# Editing a nanobody against a Streptomyces phosphopantetheine-binding protein

Target, a Streptomyces phosphopantetheine-binding protein: MPLNSARFELTQVRADILSLLGEHIPVQEGVPDDEDLSARGLTSMAIVALIYSIEDHFEVEIPESQMQLRNFLTVKGITEIVLANQR

Starting nanobody (both chains numbered sequentially): EVQLVESGGGLVQPGGSLRLSCAASGRTLSDGLMGWYRQAPGKGRELVAGINLISGSTGYADSVKGRFTISRDNAKNTLYLQMNSLRPEDTAVYYCAFRVLIVDEEYLIWTLYWGQGTLVTVSS

The predicted pose of the binder on its target:
Amino acid sequence: MPLNSARFELTQVRADILSLLGEHIPVQEGVPDDEDLSARGLTSMAIVALIYSIEDHFEVEIPESQMQLRNFLTVKGITEIVLANQR
Amino acid sequence: EVQLVESGGGLVQPGGSLRLSCAASGRTLSDGLMGWYRQAPGKGRELVAGINLISGSTGYADSVKGRFTISRDNAKNTLYLQMNSLRPEDTAVYYCAFRVLIVDEEYLIWTLYWGQGTLVTVSS
Repeated sequence: MPLNSARFELTQVRADILSLLGEHIPVQEGVPDDEDLSARGLTSMAIVALIYSIEDHFEVEIPESQMQLRNFLTVKGITEIVLANQR
Repeated sequence: EVQLVESGGGLVQPGGSLRLSCAASGRTLSDGLMGWYRQAPGKGRELVAGINLISGSTGYADSVKGRFTISRDNAKNTLYLQMNSLRPEDTAVYYCAFRVLIVDEEYLIWTLYWGQGTLVTVSS
């Protein structure tokens, strides 16, 4: 049983998501979980790059049923997707 | 339209080396996931090596670790597989694959492109 099979707690998932987001938008002064990230300049192309980073970092596969741009517009939405697809 | 053209396959003796190329057209290799797959006669297609085009992170099947190296040349829009210390069990058709996330209105759609394949035969 690998140490990484129960990989990430909510607090760590959120922290890692903010770190990944920081490569694309300002996050230094905090980001409310339900803030629309497009208001901070998160573009659809940045969302694409973010998805590659999320799948790589968390070692998850996001199902096609969750692949809508709106699902990646909040820290809460991204966090929920990662938590739901960890295995 | 994205097209992938593999080259560099051939007949080589055990212990030899080959370098496979996958020339891409229709899209710059700036994002997405690329990889080399192989299919031996009578077997399923298996992933050999992969690269994340944004991060540069690479991964290899256990059977080829230490012998094969995936790389890319952005100026030539080309993916490579350097194959060293070749063994008879490496005999297969090798395919280049490009997996990229395409925005279609509100949806994000995984799109997978394949090359035609290039035959590698390792035999005395």

All structures and binding outcomes here were computed, not measured.

## Leu101 to Val, Leu108 to Met, Trp110 to Tyr

In the starting nanobody, the first reference, these CDR3 residues made largely hydrophobic contacts: Leu101 with target Val48, Ile51 and Met67, Leu108 with Met67, Leu69 and Phe72, and Trp110 with Tyr52 and Met67. In our computational screen, the edits were predicted to weaken binding. The candidate could not be placed reliably, so no contacts explained the loss.

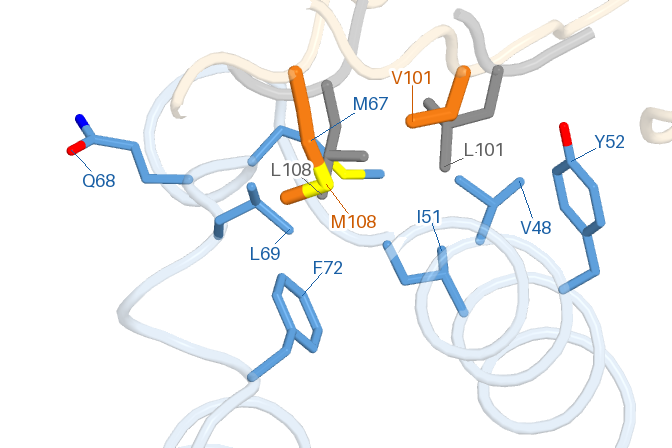
Leu108 to Met and Leu101 to Val near target Val48, Met67 and Phe72, with old side chains gray, new ones orange and target residues blue. These views use one predicted model apiece and draw its polar contacts as dashes; only those that persist from model to model count as bonds in the text.

## Ser57 to Glu, Leu101 to Phe

Ser57 in CDR2 grazed target Asp56, while Leu101 lay against Val48, Ile51 and Met67. Judged against the reference, this pair greatly diminished predicted binding. No dependable complex emerged; charge repulsion at 57 or crowding at 101 was possible.

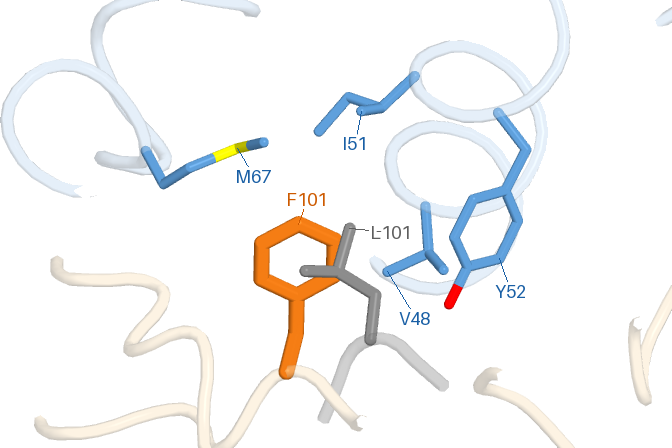
Leu101 to Phe near target Val48, Ile51, Tyr52 and Met67.

## Gly50 to Lys, Leu108 to Phe

Gly50 in CDR2 made no lasting contact, whereas Leu108 touched target Met67, Leu69 and Phe72. In silico, the edits lowered affinity. Lys50 stayed clear of the target, and Phe108 additionally reached Ile47, Val48, Ile51 and Gln68. That broader packing did not explain the decline.

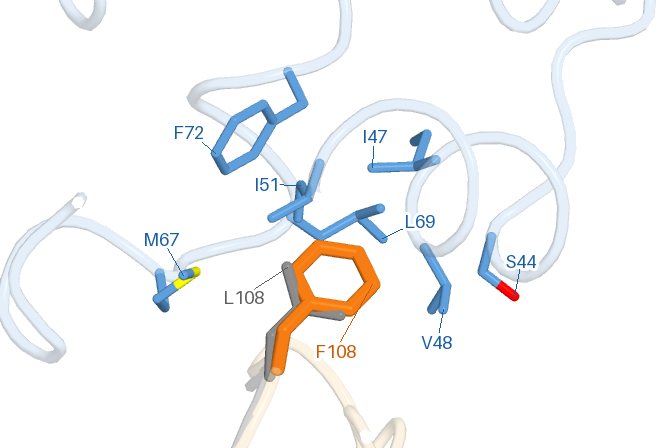
Leu108 to Phe near target Ile47, Ile51, Met67 and Phe72.

## Ile54 to His, Tyr107 to His, Leu108 to Thr

Ile54 in CDR2 rested on target Ala49 and Tyr52, Tyr107 in CDR3 on Gln68, and Leu108 on the hydrophobic patch around Met67. The predicted effect was to weaken binding sharply. The binding geometry was uncertain, but more polar side chains plausibly suited these surfaces poorly.

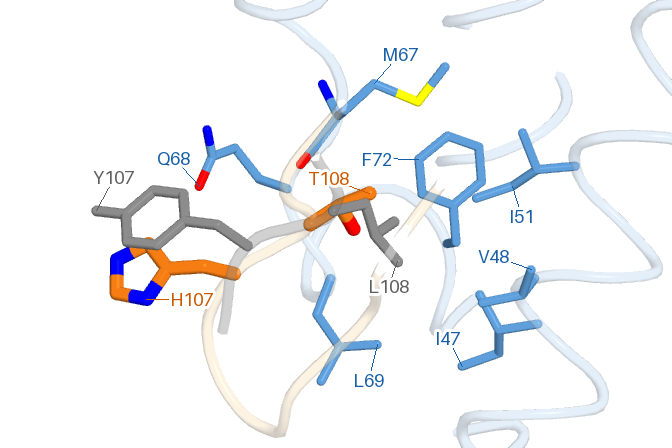
Leu108 to Thr and Tyr107 to His near target Met67, Gln68 and Leu69.

## Ile54 to Arg, Glu106 to Leu, Tyr107 to Asn

Glu106 formed a backbone hydrogen bond with target Leu69, while Ile54 and Tyr107 supplied packing. With these edits, the binder was expected to bind less avidly. No trustworthy placement was found, leaving the cause unresolved.

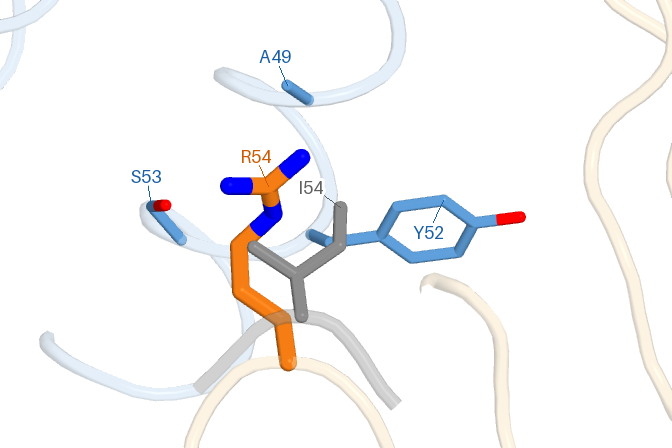
Ile54 to Arg near target Ala49, Tyr52 and Ser53.

## Leu33 to Phe, Ile54 to Thr, Leu108 to Asn

Leu33 in CDR1 brushed target Tyr52, and Ile54 and Leu108 covered nonpolar surface. The screen predicted much weaker binding. The complex was again poorly defined; burying polar Asn108 among hydrophobic residues may have been costly.

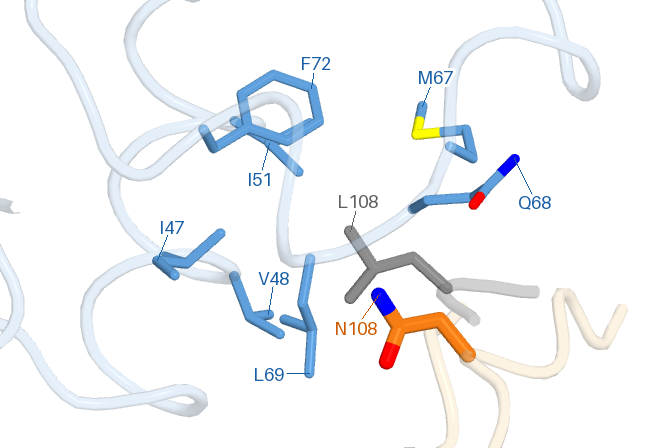
Leu108 to Asn, overlaid on the reference pose, near target Met67, Leu69 and Phe72.

## Gly50 to Lys, Asn52 to Tyr

Gly50 lacked steady contact, and binder Asn52 in CDR2 only skimmed target Tyr52 and Asp56. Against the reference, the pair conferred improved predicted binding, and both edits were carried forward.

The new tyrosine packed against both target residues, while Lys50 still made no steady contact. Binder Asp31 and Ser57 gained hydrogen bonds to target Tyr52 and Asp56, respectively, and Trp110 reached Glu55. The ring probably filled space along this helix, although neither edit was tested alone.

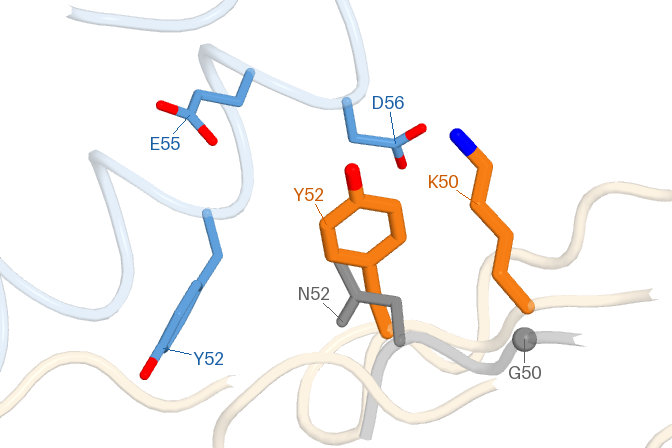
Asn52 to Tyr and Gly50 to Lys near target Tyr52, Glu55 and Asp56.

## Asp31 to Tyr, Arg99 to His

Asp31 in CDR1 hydrogen-bonded to target Tyr52, and Arg99 in CDR3 formed a salt bridge with Glu55. In silico, the edits lowered affinity substantially. Tyr31 packed on target Met45, Val48 and Tyr52, and His99 made a backbone hydrogen bond to that tyrosine. These apparently did not compensate for the original polar pairings.

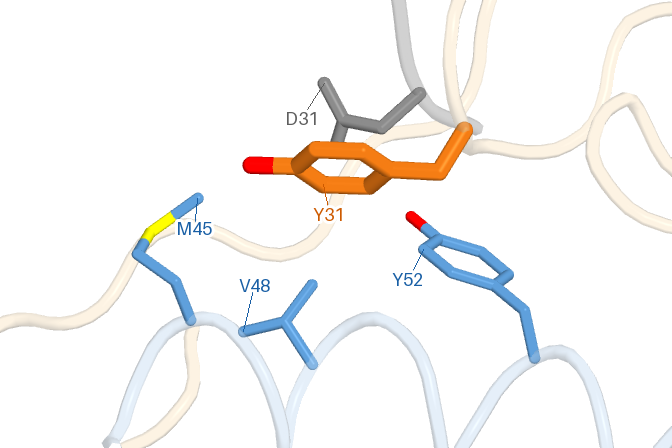
Asp31 to Tyr near target Met45, Val48 and Tyr52.

## Leu29 to Pro, Glu106 to Asp, Leu108 to Phe

Leu29 in CDR1 had no stable contact; Glu106 and Leu108 bonded backbone to backbone with target Leu69 and Met67. The modelled effect was to weaken binding greatly. Both bonds survived and Phe108 packed broadly, but binder Asp31 lost its hydrogen bond and Ile54 its packing. Proline may have distorted CDR1.

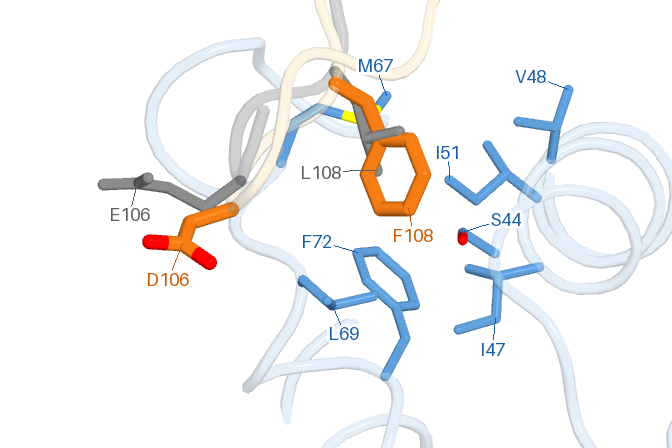
Leu108 to Phe and Glu106 to Asp near target Ile47, Met67, Leu69 and Phe72.

## Glu105 to Gly, Glu106 to Asp, Leu108 to Phe

Glu105 in CDR3 grazed target Leu69, beside the backbone bonds of Glu106 and Leu108. With these edits, the binder was expected to bind about as before, and the reference stood. Gly105 made no steady contact, the bonds persisted and Phe108 again spread widely. Comparison with the previous candidate cast suspicion on Pro29, though position 105 also differed.

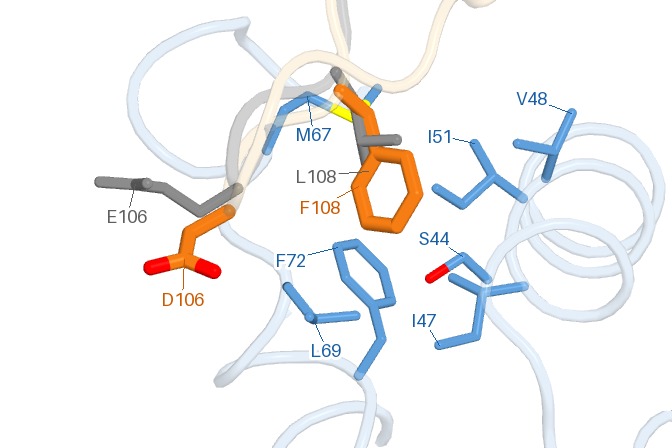
Leu108 to Phe and Glu106 to Asp near target Val48, Ile51, Met67 and Leu69.

## Arg99 to Asn, Trp110 to His

Arg99 paired with target Glu55, and Trp110 lay across Tyr52, Glu55 and Met67. Our screen predicted far weaker binding. Asn99 merely brushed target Tyr52, while His110 hydrogen-bonded to Glu64 instead of packing. Losing the salt bridge and the large ring together probably loosened the interface.

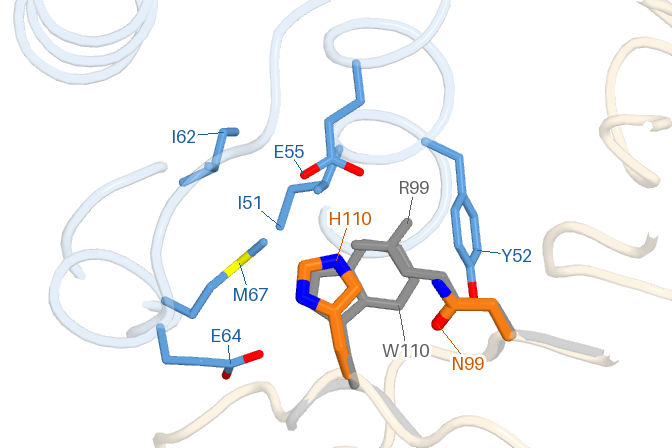
Trp110 to His and Arg99 to Asn near target Tyr52, Glu55, Glu64 and Met67.

## Tyr52 to Leu, Ser57 to Glu, Tyr107 to Leu

Binder Tyr52 and Ser57 both engaged target Asp56, and Tyr107 rested on Gln68. Relative to the reference, the edits diminished predicted binding. Leu52 touched only target Tyr52, Leu107 made slight contact, and Glu57 placed negative charge beside Asp56. Repulsion and reduced packing likely outweighed a new salt bridge from Lys50 to that aspartate.

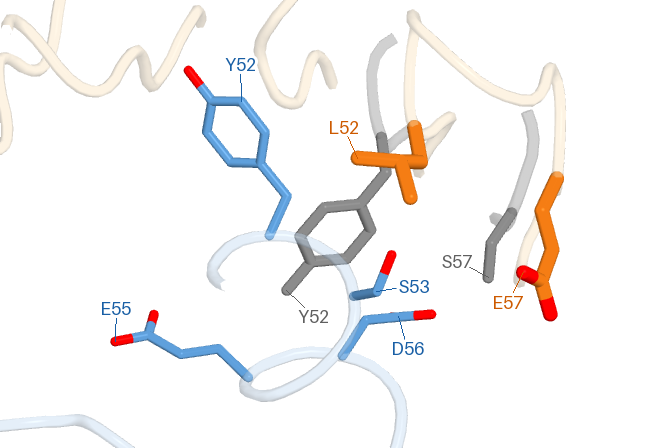
Tyr52 to Leu and Ser57 to Glu near target Tyr52 and Asp56.

## Glu106 to Asp, Leu108 to Phe, Leu112 to Asn

Glu106 and Leu108 held the target backbone at Leu69 and Met67, while Leu112 in CDR3 had no lasting contact. In silico, the edits raised affinity, and this candidate became the reference.

Both backbone bonds remained, and Phe108 covered target Ile47, Val48, Ile51, Met67, Gln68, Leu69 and Phe72. Yet similar packing had brought no gain earlier. Asn112, itself without steady contact, may have helped indirectly, perhaps through loop shape.

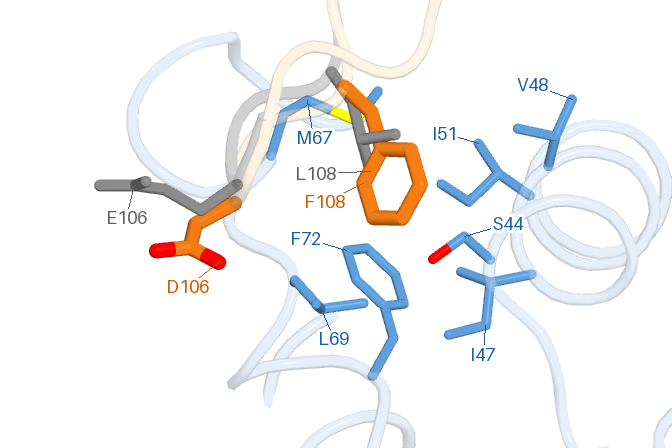
Leu108 to Phe and Glu106 to Asp near target Ile47, Ile51, Leu69 and Phe72.

## Glu105 to Gly

Glu105 had no steady target contact in this reference. What this single edit did to predicted binding was strengthen it, and it was kept. Gly105 made no contact either, but binder Gly32 gained a backbone hydrogen bond to target Tyr52. Glycine may have eased a CDR3 turn or removed unhelpful charge. The benefit seemed context dependent, since the earlier combination containing it had been neutral.

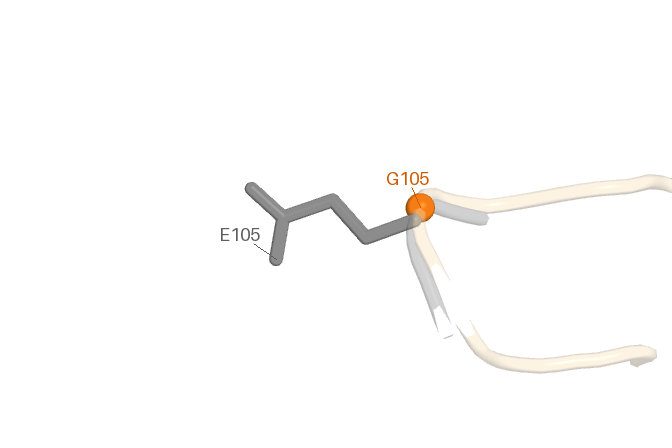
Glu105 to Gly, with no target residue near enough to draw.

## Tyr52 to Arg, Val100 to Trp

Binder Tyr52 packed against target Tyr52 and Asp56, and Val100 in CDR3 grazed the target tyrosine. With these edits, the binder was expected to bind far less avidly. Arg52 kept the packing and added a salt bridge to Asp56, while Trp100 remained peripheral. However, binder Asp31 and Gly32 lost their hold on target Tyr52, which probably cost more than was gained.

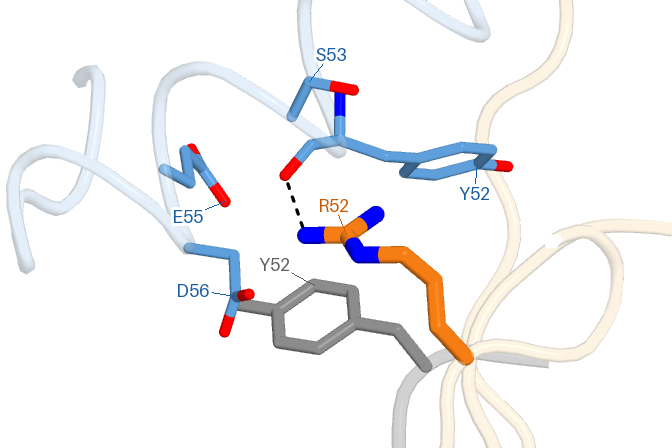
Tyr52 to Arg near target Tyr52, Glu55 and Asp56.

## Asp106 to Gly, Tyr107 to Arg, Trp110 to Val

Asp106 bonded to the backbone of target Leu69, Tyr107 touched Gln68, and Trp110 spanned Tyr52 and Met67. The screen predicted a steep loss of binding. Gly106 and Arg107 only skimmed Leu69, and Val110 touched Glu64 and Met67 but missed target Tyr52. The CDR1 hydrogen bonds also vanished. A restored salt bridge from Arg99 to target Glu55 apparently could not offset these losses.

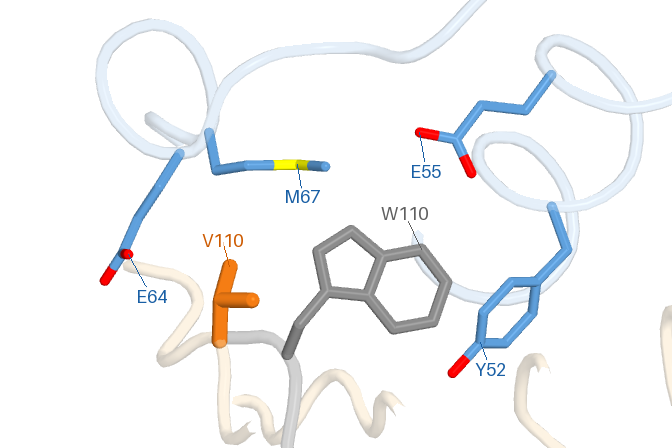
Trp110 to Val near target Tyr52, Glu64 and Met67.

## Arg99 to Lys, Leu101 to Trp, Tyr107 to Ile

Arg99 had no steady partner in this reference, Leu101 fitted against target Val48, Ile51 and Tyr52, and Tyr107 touched Gln68. By comparison, the candidate showed greatly diminished predicted binding. The nanobody shifted: Trp101 extended to target Met67, Gln68 and Leu69, Lys99 paired with Glu61, and Ile107 lost contact, as did Asp31 and Gly32. The bulky tryptophan may have forced the movement.

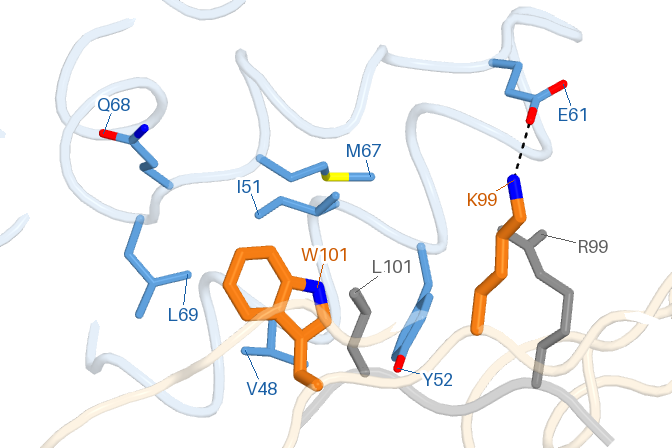
Leu101 to Trp and Arg99 to Lys near target Val48, Tyr52, Glu61 and Met67.

## Leu101 to Pro

Besides packing against the target helix, Leu101 hydrogen-bonded through its backbone to target Tyr52. In silico, this edit alone lowered affinity drastically, and no reliable complex was obtained. Proline is shorter, restricts the backbone and lacks an amide hydrogen, any of which could have mattered.

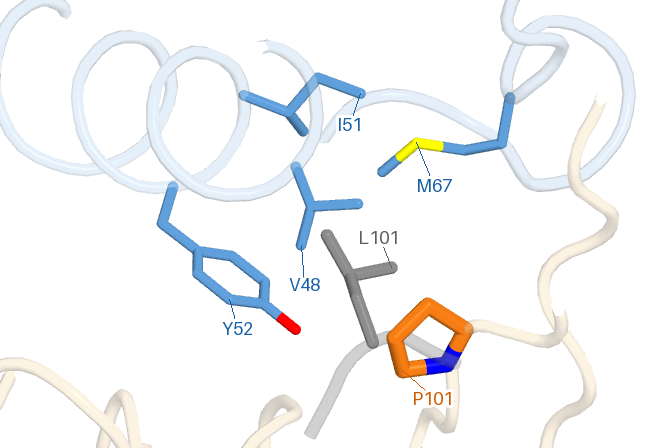
Leu101 to Pro near target Val48, Ile51, Tyr52 and Met67.

## What the target wants from a binder

The best design carried Gly50 to Lys, Asn52 to Tyr, Glu105 to Gly, Glu106 to Asp, Leu108 to Phe and Leu112 to Asn. It was predicted to bind far better than the start, with a confidently modelled interface.

Final sequence: EVQLVESGGGLVQPGGSLRLSCAASGRTLSDGLMGWYRQAPGKGRELVAKIYLISGSTGYADSVKGRFTISRDNAKNTLYLQMNSLRPEDTAVYYCAFRVLIVDGDYFIWTNYWGQGTLVTVSS

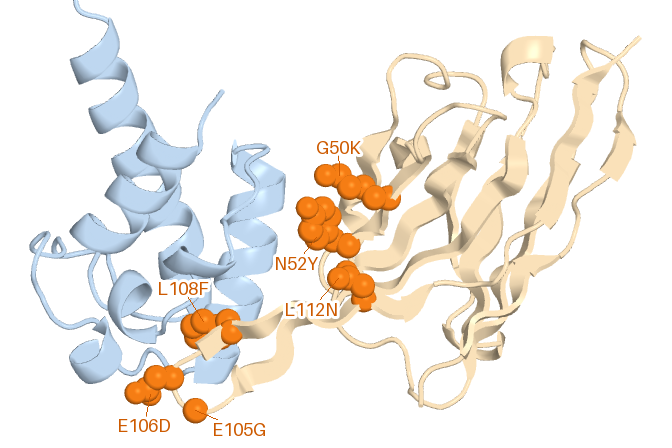
The final complex, with the target pale blue, the binder pale orange and changed side chains as orange spheres.

The predictions favored hydrophobic CDR3 side chains on the target surface running from Ile47, Val48 and Ile51 to Met67, Leu69 and Phe72. That meant leucine at binder position 101, tryptophan at 110 and, in the right company, phenylalanine at 108. Binder residues 106 and 108 paired with the target backbone, Tyr107 covered Gln68, and flexible glycine suited 105.

Along the target helix, the predictions favored hydrogen bonds from Asp31 and Gly32 to target Tyr52, a tyrosine at binder position 52, and small, neutral Ser57 beside target Asp56.

They disfavored candidates that replaced Leu101, shrank Trp110, made position 108 polar or put an acid at 57, although most such edits came in combinations. New salt bridges or wider packing did not rescue candidates that lost their CDR1 contacts with target Tyr52.